# Nanobody edits against diphthamide biosynthesis protein 3

Target, diphthamide biosynthesis protein 3: MSVFHDEVEIEDFEYDEETETYSYPCPCGDRFLITREDLENGEDVATCPSCSLIVRVIYDQVRMGSA

Starting nanobody (VHH): EVQLVESGGGLVQAGDSLRLSCTASGRTSSIEYLAWFRQAPGKEREFVSVIDALIGKPDYADSVRGRFSISADSAKNTVYLQMNSLKPEDTAVYYCAVSLKYSARLERSAEGYDHWGQGTQVTVSS

Co-folded model of the target and the binder:
């Protein structure tokens, strides 16, 4: 069973436009990662490539619908 | 393909509040940014505020930070600009704009925006 290390607002993530990836510091020394594509697909879990820690990503879409 | 209609402008006194609305119609599901710009007579159009449609993150020009607040109601296809503590320097035509392409570098630049409303006049007398 996965346990979230933390719940982090997406605004606190650092964004890399070239990779379209949000990142946040992990206790292990690496960074939790989630891409903009992941967020567009409704993902809300950022993972660390070096360890098994995860964080819940808090964000609220304001995307408009079809008229 | 996207139409934007601003409303809520008017003549107010310094210190007053005013809320602008911008309703989007058409192919609105592709909108990545919703923003407000303004243009005073004889000046270039300037960035006021933006909200990222995917993550709901607002940003503001330094001149309005703490006084203006952007929000959106996705069910109504409407973005709002709440303007508090208005100053004569805020007098301008306010434009709603949307971008269909995500670029963090261009979120504050008029050239990053694909569709524009007709504008609504805000006049702040001293």
């Amino acid at each position: 069973m996965s346990v979230f290390h933390d719940e982090v607002e997406i605004e606190d993530f650092e964004y890399d436009e070239e990779t379209e990836t949000y990142s946040y510091p992990c206790p292990c020394g690496d960074r939790f990662l989630i891409t903009r594509e992941d967020l567009e697909n409704g993902e809300d879990v950022a993972t660390c490539p070096s360890c098994s820690l995860i964080v819940r990503v808090i964000y609220d879409q304001v995307r408009m619908g079809s008229a | 393909e996207v139409q934007l209609v601003e409303s809520g402008g008017g003549l107010v006194q310094a210190g007053d509040s005013l809320r602008l609305s911008c309703t989007a119609s058409g192919r609105t599901s592709s909108i990545e940014y919703l923003a407000w710009f303004r243009q005073a007579p004889g000046k270039e159009r300037e960035f006021v505020s933006v909200i990222d449609a995917l993550i709901g993150k607002p940003d503001y020009a330094d001149s309005v930070r703490g006084r203006f607040s952007i929000s959106a109601d996705s069910a109504k296809n409407t973005v709002y600009l709440q303007m508090n503590s208005l100053k004569p320097e805020d007098t301008a035509v306010y434009y709603c704009a949307v971008s269909l392409k995500y670029s963090a570098r261009l979120e504050r630049s008029a050239e990053g925006y694909d569709h524009w409303g007709q504008g609504t006049q805000v006049t702040v007398s001293s």

The site on the target included helical residues (Ile10, Glu11, Arg36, Leu39, Glu40), strand residues (Tyr15, Tyr22), and loop residues (Glu17 and the stretch from Tyr59 to Ser66). Numbering is sequential along each chain and follows no antibody scheme. All structures and binding changes here were computed, not measured. Every edit was to the binder, and the starting design was the first running best.

## Trial 1: Leu54Asp and Ile55Leu

In CDR2, Leu54 lay against the target's Arg36, Leu39, Glu40 and Gln61, and Ile55 against its Ile10. Predicted binding moved sharply downward with the two edits.

No reliable complex emerged. Aspartate probably suited the hydrophobic Leu39 and acidic Glu40 poorly, though its effect was not separated from that of Leu55.

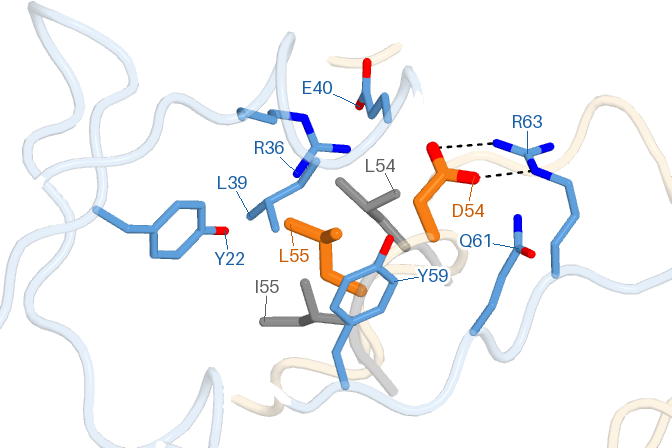
Leu54Asp and Ile55Leu near the target's Tyr22, Arg36, Leu39 and Glu40, with old side chains gray, new ones orange and target residues blue. The close-ups each come from a single predicted structure, whose polar contacts are dashed; the discussion ignores those that don't recur across predictions.

## Trial 2: Leu54Asn and Arg105His

Leu54 was replaced along with CDR3's Arg105, which held the target's Glu17 through a salt bridge and a backbone hydrogen bond. The predicted effect, judged against the running best, was a large reduction in binding.

The binder's placement was uncertain. Asparagine is polar and histidine mostly uncharged, so both hydrophobic contact and a charge pair may have been lost.

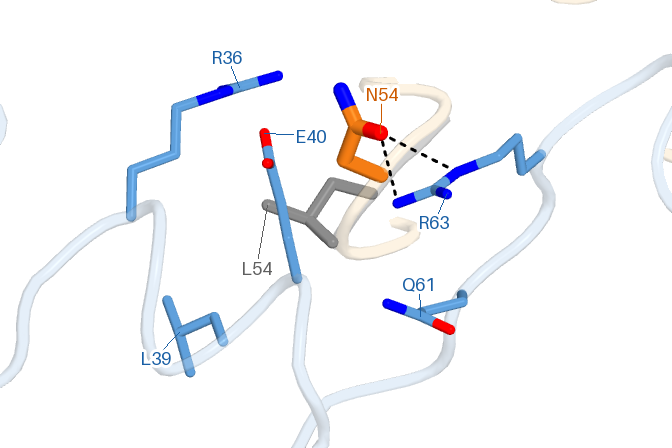
Leu54Asn beside the target's Arg36, Leu39, Glu40 and Gln61.

## Trial 3: Leu34Phe and Gly56Ala

CDR1's Leu34 touched the target's Met64, while CDR2's Gly56 shared a backbone hydrogen bond with its Asp60. With these edits, the target was expected to find the binder a looser partner.

The model settled on no dependable arrangement. Either larger residue could have caused crowding, and alanine also restricts the backbone shapes open to glycine.

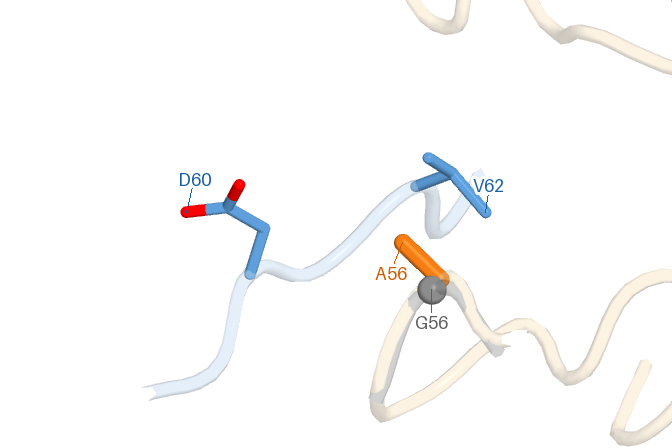
Gly56Ala beside the target's Asp60 and Val62.

## Trial 4: Glu32Tyr and Ala53Glu

CDR1's Glu32 formed salt bridges with the target's Arg36 and Arg63 but sat near its like-charged Glu40. CDR2's Ala53 rested on the target's Val62 and Arg63, bonding to both backbone to backbone. Introduced into the running best, the edits produced a large loss in predicted binding.

No trustworthy geometry was obtained. Placing a charge against Val62 and replacing the salt bridges with a bulky ring were both plausible costs.

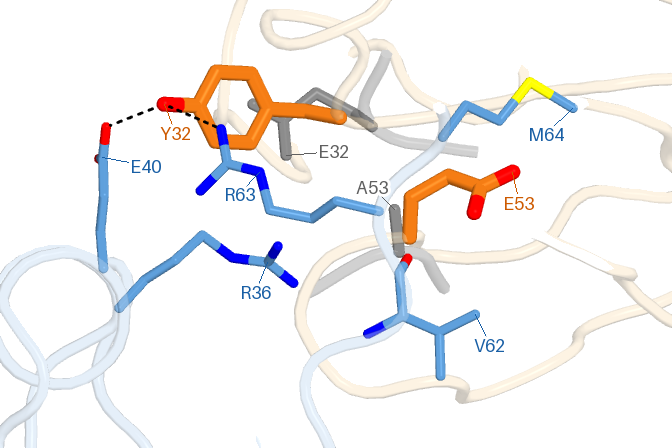
Glu32Tyr and Ala53Glu among the target's Arg36, Glu40, Val62 and Arg63.

## Trial 5: Leu54Thr and Ser103Thr

Threonine replaced both Leu54, beside the target's Leu39, and CDR3's Ser103, which hydrogen-bonded to its Glu17. The direction of predicted binding was steeply downward.

The complex was again unresolved. Thr103 retained a hydroxyl, so the shorter, more polar residue at 54 seemed the likelier cause.

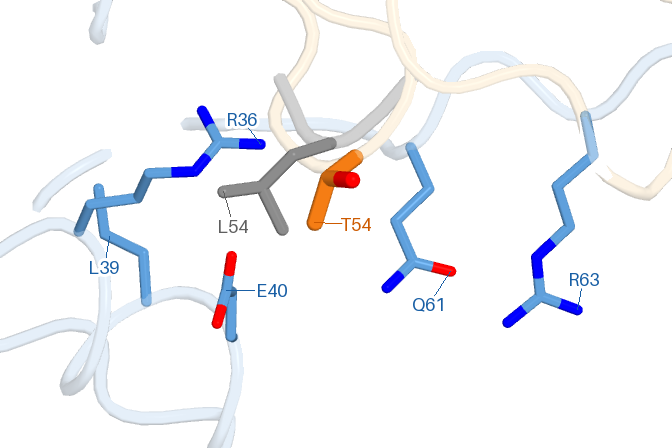
Leu54Thr near the target's Arg36, Leu39 and Glu40.

## Trial 6: Ala53Gly and Tyr102Trp

Ala53 contacted the target's Val62 and Arg63, and CDR3's Tyr102 leaned on its Tyr15 and Arg36. Against the running best, the computed effect was a reduction in binding.

Gly53 kept the backbone bonds but lost the packing. Trp102 retained both of tyrosine's partners, and the binder's Ile55 reached the target's Tyr59. The missing methyl at 53 may have mattered, although tryptophan could also have fitted less well.

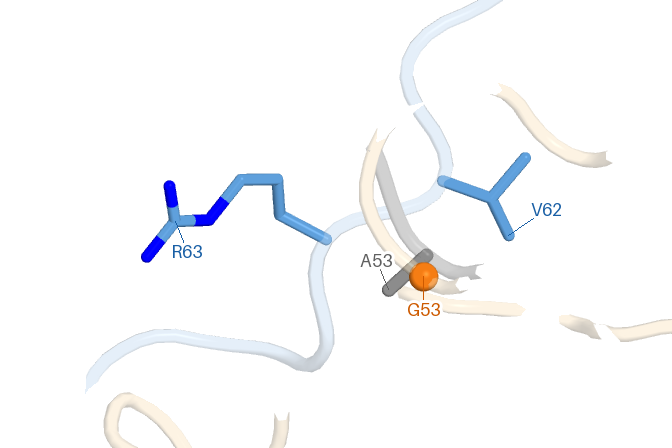
Ala53Gly beside the target's Val62 and Arg63.

## Trial 7: Ser29Lys and Tyr102Asp

CDR1's Ser29 only grazed the target's Arg63 and Met64, whereas Tyr102 sat against its Tyr15 and Arg36. The edited binder was predicted to be a looser partner.

Lys29 merely brushed Met64, Asp102 made no lasting contact, and the binder's Glu32 lost its salt bridge to the target's Arg63. A small carboxylate was probably a poor substitute for a broad ring, even with an arginine available.

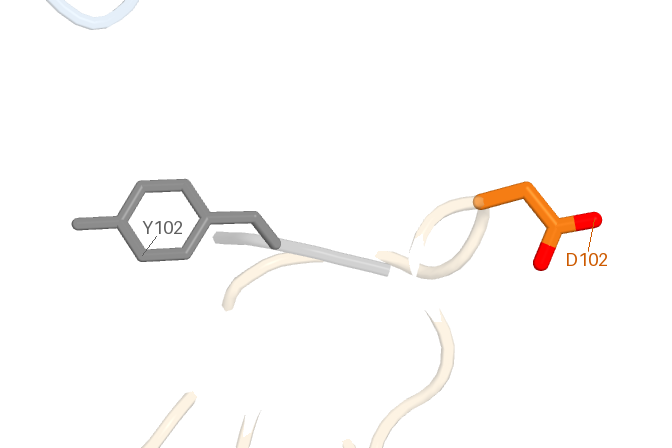
Tyr102Asp, with the old binder laid onto the new pose and no target residue close enough to draw.

## Trial 8: Leu54Asp and Tyr102Ala

Both old residues touched the target's Arg36, with Leu54 also covering its Leu39 and Tyr102 its Tyr15. The edits produced a large loss in modelled binding.

No binding mode could be assigned with confidence. Stripping nonpolar surface from both CDR2 and CDR3 likely left too little to hold the complex in place.

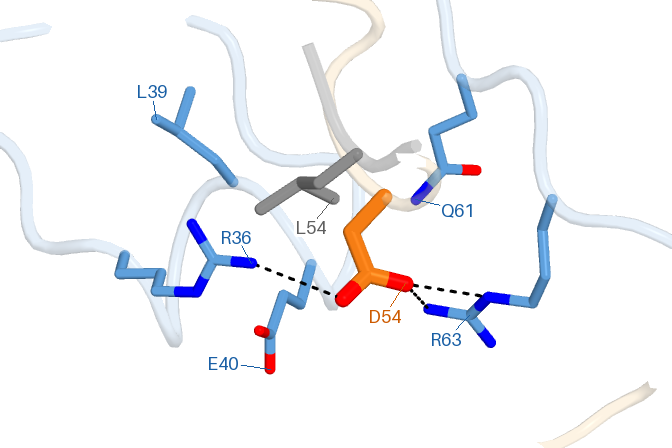
Leu54Asp near the target's Arg36, Leu39, Glu40 and Gln61.

## Trial 9: Ala53Phe and Leu54Ile

Ala53 lay along the target's Val62 and Arg63, and Leu54 against its Arg36, Leu39, Glu40 and Gln61. Predicted binding moved upward, and both edits entered the running best.

Phe53 covered Val62 and Met64, keeping the backbone bond to Val62 but not to Arg63. Ile54 retained the packing except at Gln61. In the binder's framework, Ser74 traded contact with Val62 for a hydrogen bond to the Arg63 backbone. The binder's Leu34 left Met64, and its Glu32 lost the bridge to Arg63. Greater hydrophobic coverage plausibly outweighed these losses, but neither edit was tested alone.

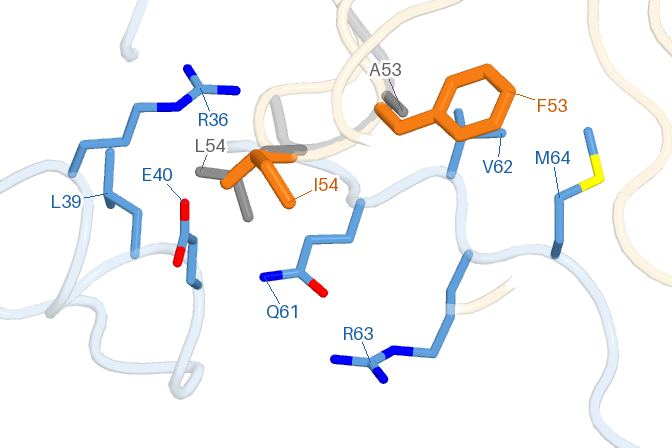
Ala53Phe and Leu54Ile against the target's Arg36, Leu39, Val62 and Met64.

## Trial 10: Ile54Leu and Tyr102Leu

Ile54 touched the target's Arg36, Leu39 and Glu40, and Tyr102 its Tyr15 and Arg36. Judged against the new running best, the predicted effect was a reduction in binding.

Leu54 kept the same partners, but Leu102 made no persistent contact, a possible cause. The binder's Ile55 reached the target's Tyr22, while its Arg105 gained a salt bridge to the target's Glu20 but approached the like-charged Arg36.

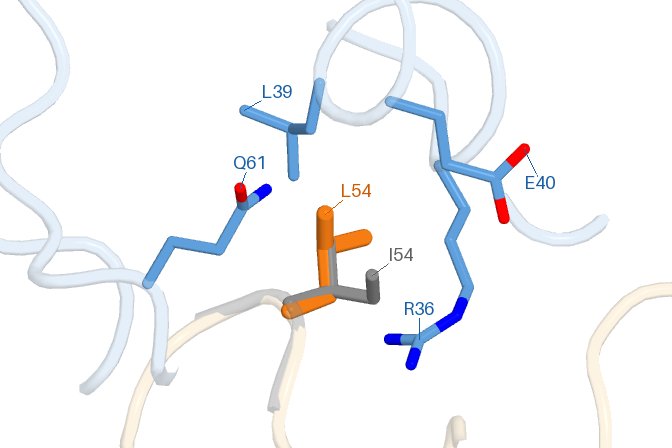
Ile54Leu beside the target's Arg36, Leu39 and Glu40.

## Trial 11: Ile54Leu and Ile55Leu

Ile54 met the target's Arg36, Leu39 and Glu40, and Ile55 its Ile10. With leucine at both positions, the target was expected to find the binder a looser partner.

Leu54 added contact with the target's Gln61. Leu55 added its Tyr22 and Tyr59, plus a backbone bond to its Asp60. These extra contacts did not explain the decline; isoleucine's branching near the backbone may have suited the loop's shape better.

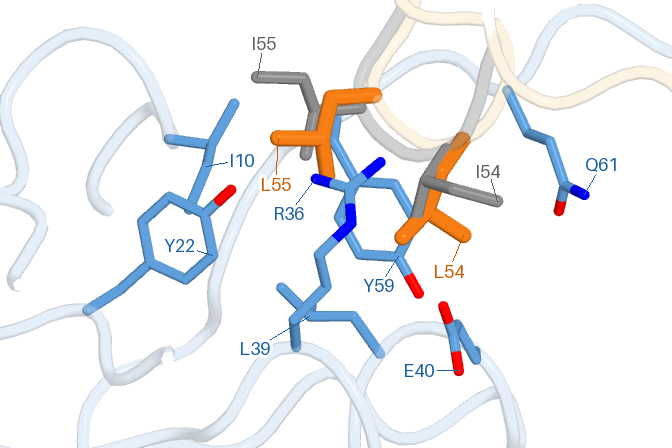
Ile54Leu and Ile55Leu among the target's Ile10, Tyr22, Leu39 and Tyr59.

## Trial 12: Ile55Tyr and Tyr102Gln

Ile55 rested on the target's Ile10, and Tyr102 on its Tyr15 and Arg36. Introduced into the running best, the edits caused a large predicted loss of binding.

The variant had no reliable placement. Tyrosine may have been too bulky at 55, while glutamine removed the aromatic face at 102.

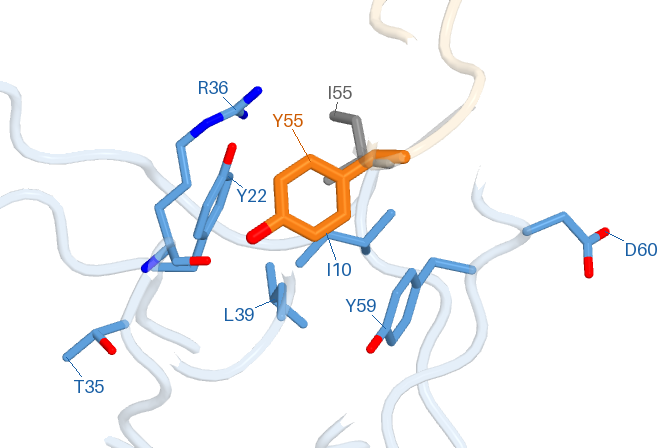
Ile55Tyr, with the variant laid onto the earlier design's pose, near the target's Ile10, Tyr22, Leu39 and Tyr59.

## Trial 13: Tyr33Leu and Lys101Glu

Neither CDR1's Tyr33 nor CDR3's Lys101 touched the target consistently. The direction of predicted binding was upward, and both edits were carried forward.

The new residues also stayed clear of the target, so contacts did not explain the gain. An indirect effect on loop shape was possible.

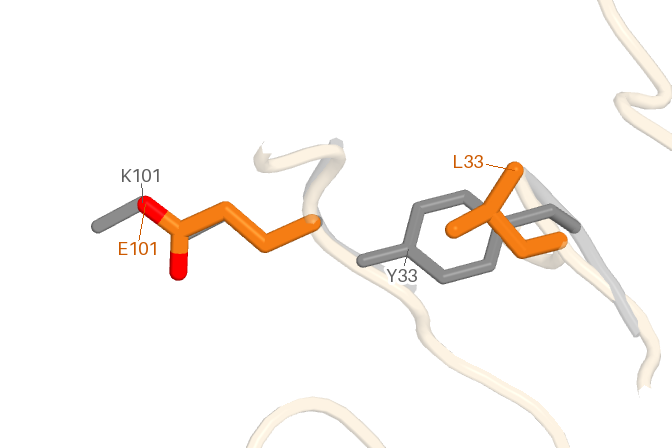
Tyr33Leu and Lys101Glu, with no target residue close enough to draw.

## Trial 14: Thr28Val and Glu32Gln

CDR1's Thr28 hydrogen-bonded to the backbone of the target's Gly65. Glu32 paired with the target's Arg36 but remained close to its Glu40. The computed effect on binding was an improvement, and both edits joined the running best.

Val28 exchanged the hydrogen bond for packing against the target's Met64 and Gly65. Gln32 hydrogen-bonded to both Arg36 and Glu40. A neutral amide can donate and accept hydrogen bonds, so it probably suited these opposite charges while removing a repulsion. Either edit may have supplied the gain.

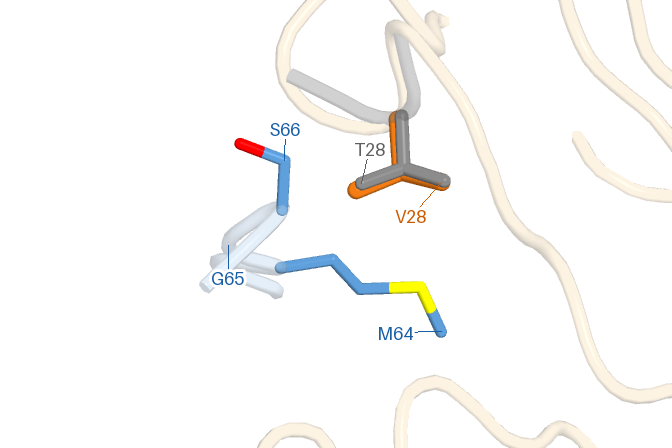
Thr28Val beside the target's Met64, Gly65 and Ser66.

## Trial 15: Ile55Leu and Tyr102Leu

Ile55 contacted the target's Ile10, and Tyr102 its Tyr15 and Arg36. The edited binder was predicted to be a looser partner than the running best.

Leu55 kept Ile10 and added the target's Tyr22, and this time Leu102 reached both of tyrosine's partners. The contacts gave no clear reason, though leucine may have fitted less closely at either position.

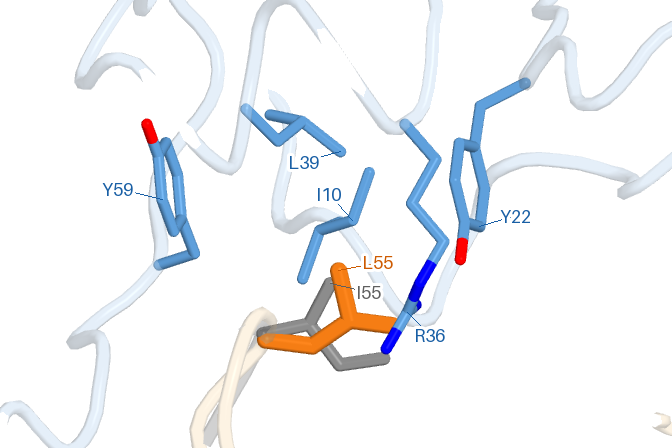
Ile55Leu near the target's Ile10, Tyr22 and Tyr59.

## Trial 16: Phe53Leu and Tyr102Leu

Phe53 covered the target's Val62 and Met64, and Tyr102 its Tyr15 and Arg36. Together, the edits produced a large loss in predicted binding.

Both leucines kept those partners, and Leu53 added a backbone bond to the target's Arg63. The binder's Ala24 gained contact with Met64, and its Ser29 and Ile54 with Arg63. However, its Ser74 lost the bond to Arg63, Ala104 left Tyr15, and Arg105 lost its backbone bond to the target's Glu17. Removing both rings may have shifted the binder and loosened CDR3.

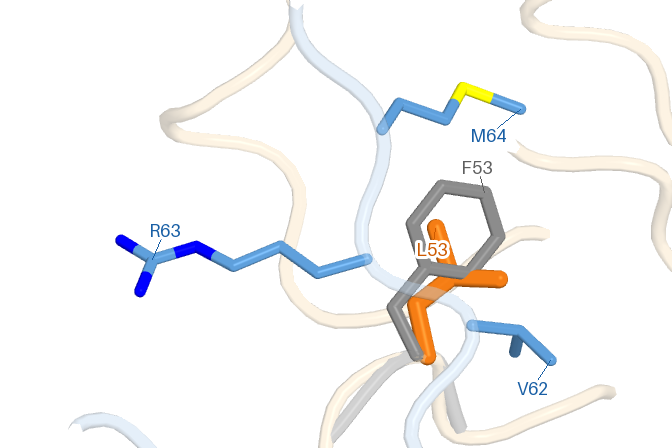
Phe53Leu beside the target's Val62, Arg63 and Met64.

## Trial 17: Phe53Ala and Ser103Asp

Phe53 lay against the target's Val62 and Met64, and Ser103 hydrogen-bonded to its Glu17. Predicted binding moved downward.

Ala53 regained the backbone bond to the target's Arg63 but could not reach Met64. The binder's Leu34 and Ile51 picked up Met64 and Val62, respectively, while its Ser74 lost the bond to Arg63. Asp103 placed a negative charge beside Glu17, and the binder's Arg105 lost its backbone bond there. Repulsion and reduced packing probably both contributed.

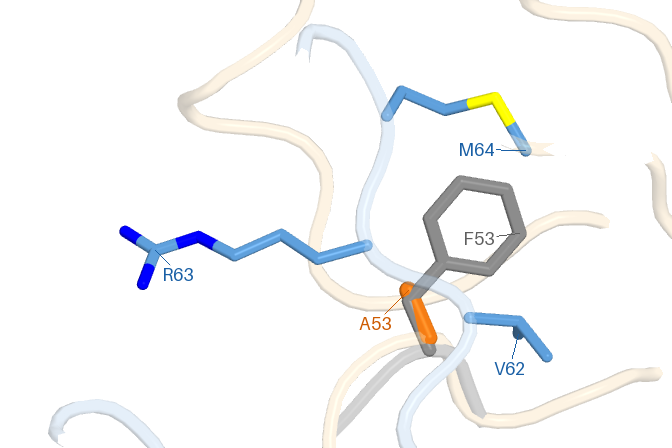
Phe53Ala beside the target's Val62, Arg63 and Met64.

## The best design

The design from trial 14 was best overall, with a confidently modelled interface and far better predicted binding than the start. It carried Thr28Val, Glu32Gln, Tyr33Leu, Ala53Phe, Leu54Ile and Lys101Glu.

Final sequence: EVQLVESGGGLVQAGDSLRLSCTASGRVSSIQLLAWFRQAPGKEREFVSVIDFIIGKPDYADSVRGRFSISADSAKNTVYLQMNSLKPEDTAVYYCAVSLEYSARLERSAEGYDHWGQGTQVTVSS

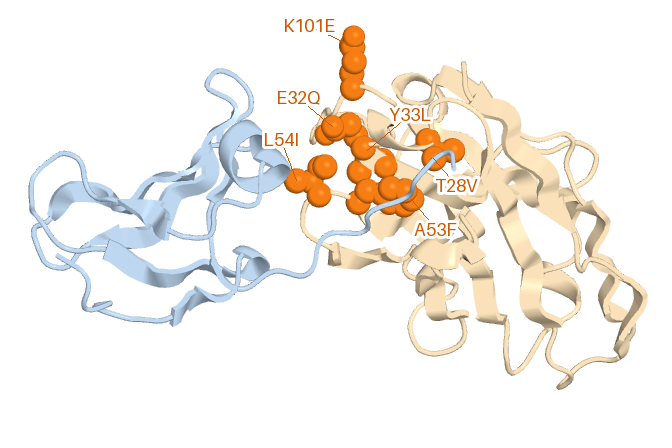
The whole final complex, with the target pale blue, the binder pale orange and side chains that differ from the start as orange spheres.

## What the target wants from a binder

Because edits came in pairs, preferences at single positions remain inferences. The predictions favored hydrophobic coverage of the target's Val62 to Gly65 loop by the binder's Phe53 and Val28, supported by framework Ala72, Ser74 and Asn77. They favored isoleucine at binder positions 54 and 55, facing the target's Leu39 and Ile10, respectively.

Around the target's Arg36, the favored design used Asp52 for a salt bridge and neutral Gln32 to bond with Glu40 as well. In CDR3, it kept Tyr102 against the target's Tyr15 and Arg36, Ala104 against Tyr15, and the Ser103 hydroxyl and Arg105 backbone bonded to the target's Glu17.

The predictions disfavored variants with polar or charged residues at binder position 54, glycine or glutamate at 53, tyrosine at 55, or an acid at 103. Every variant that replaced Tyr102 also fared worse, and extra contacts alone did not ensure better predicted binding.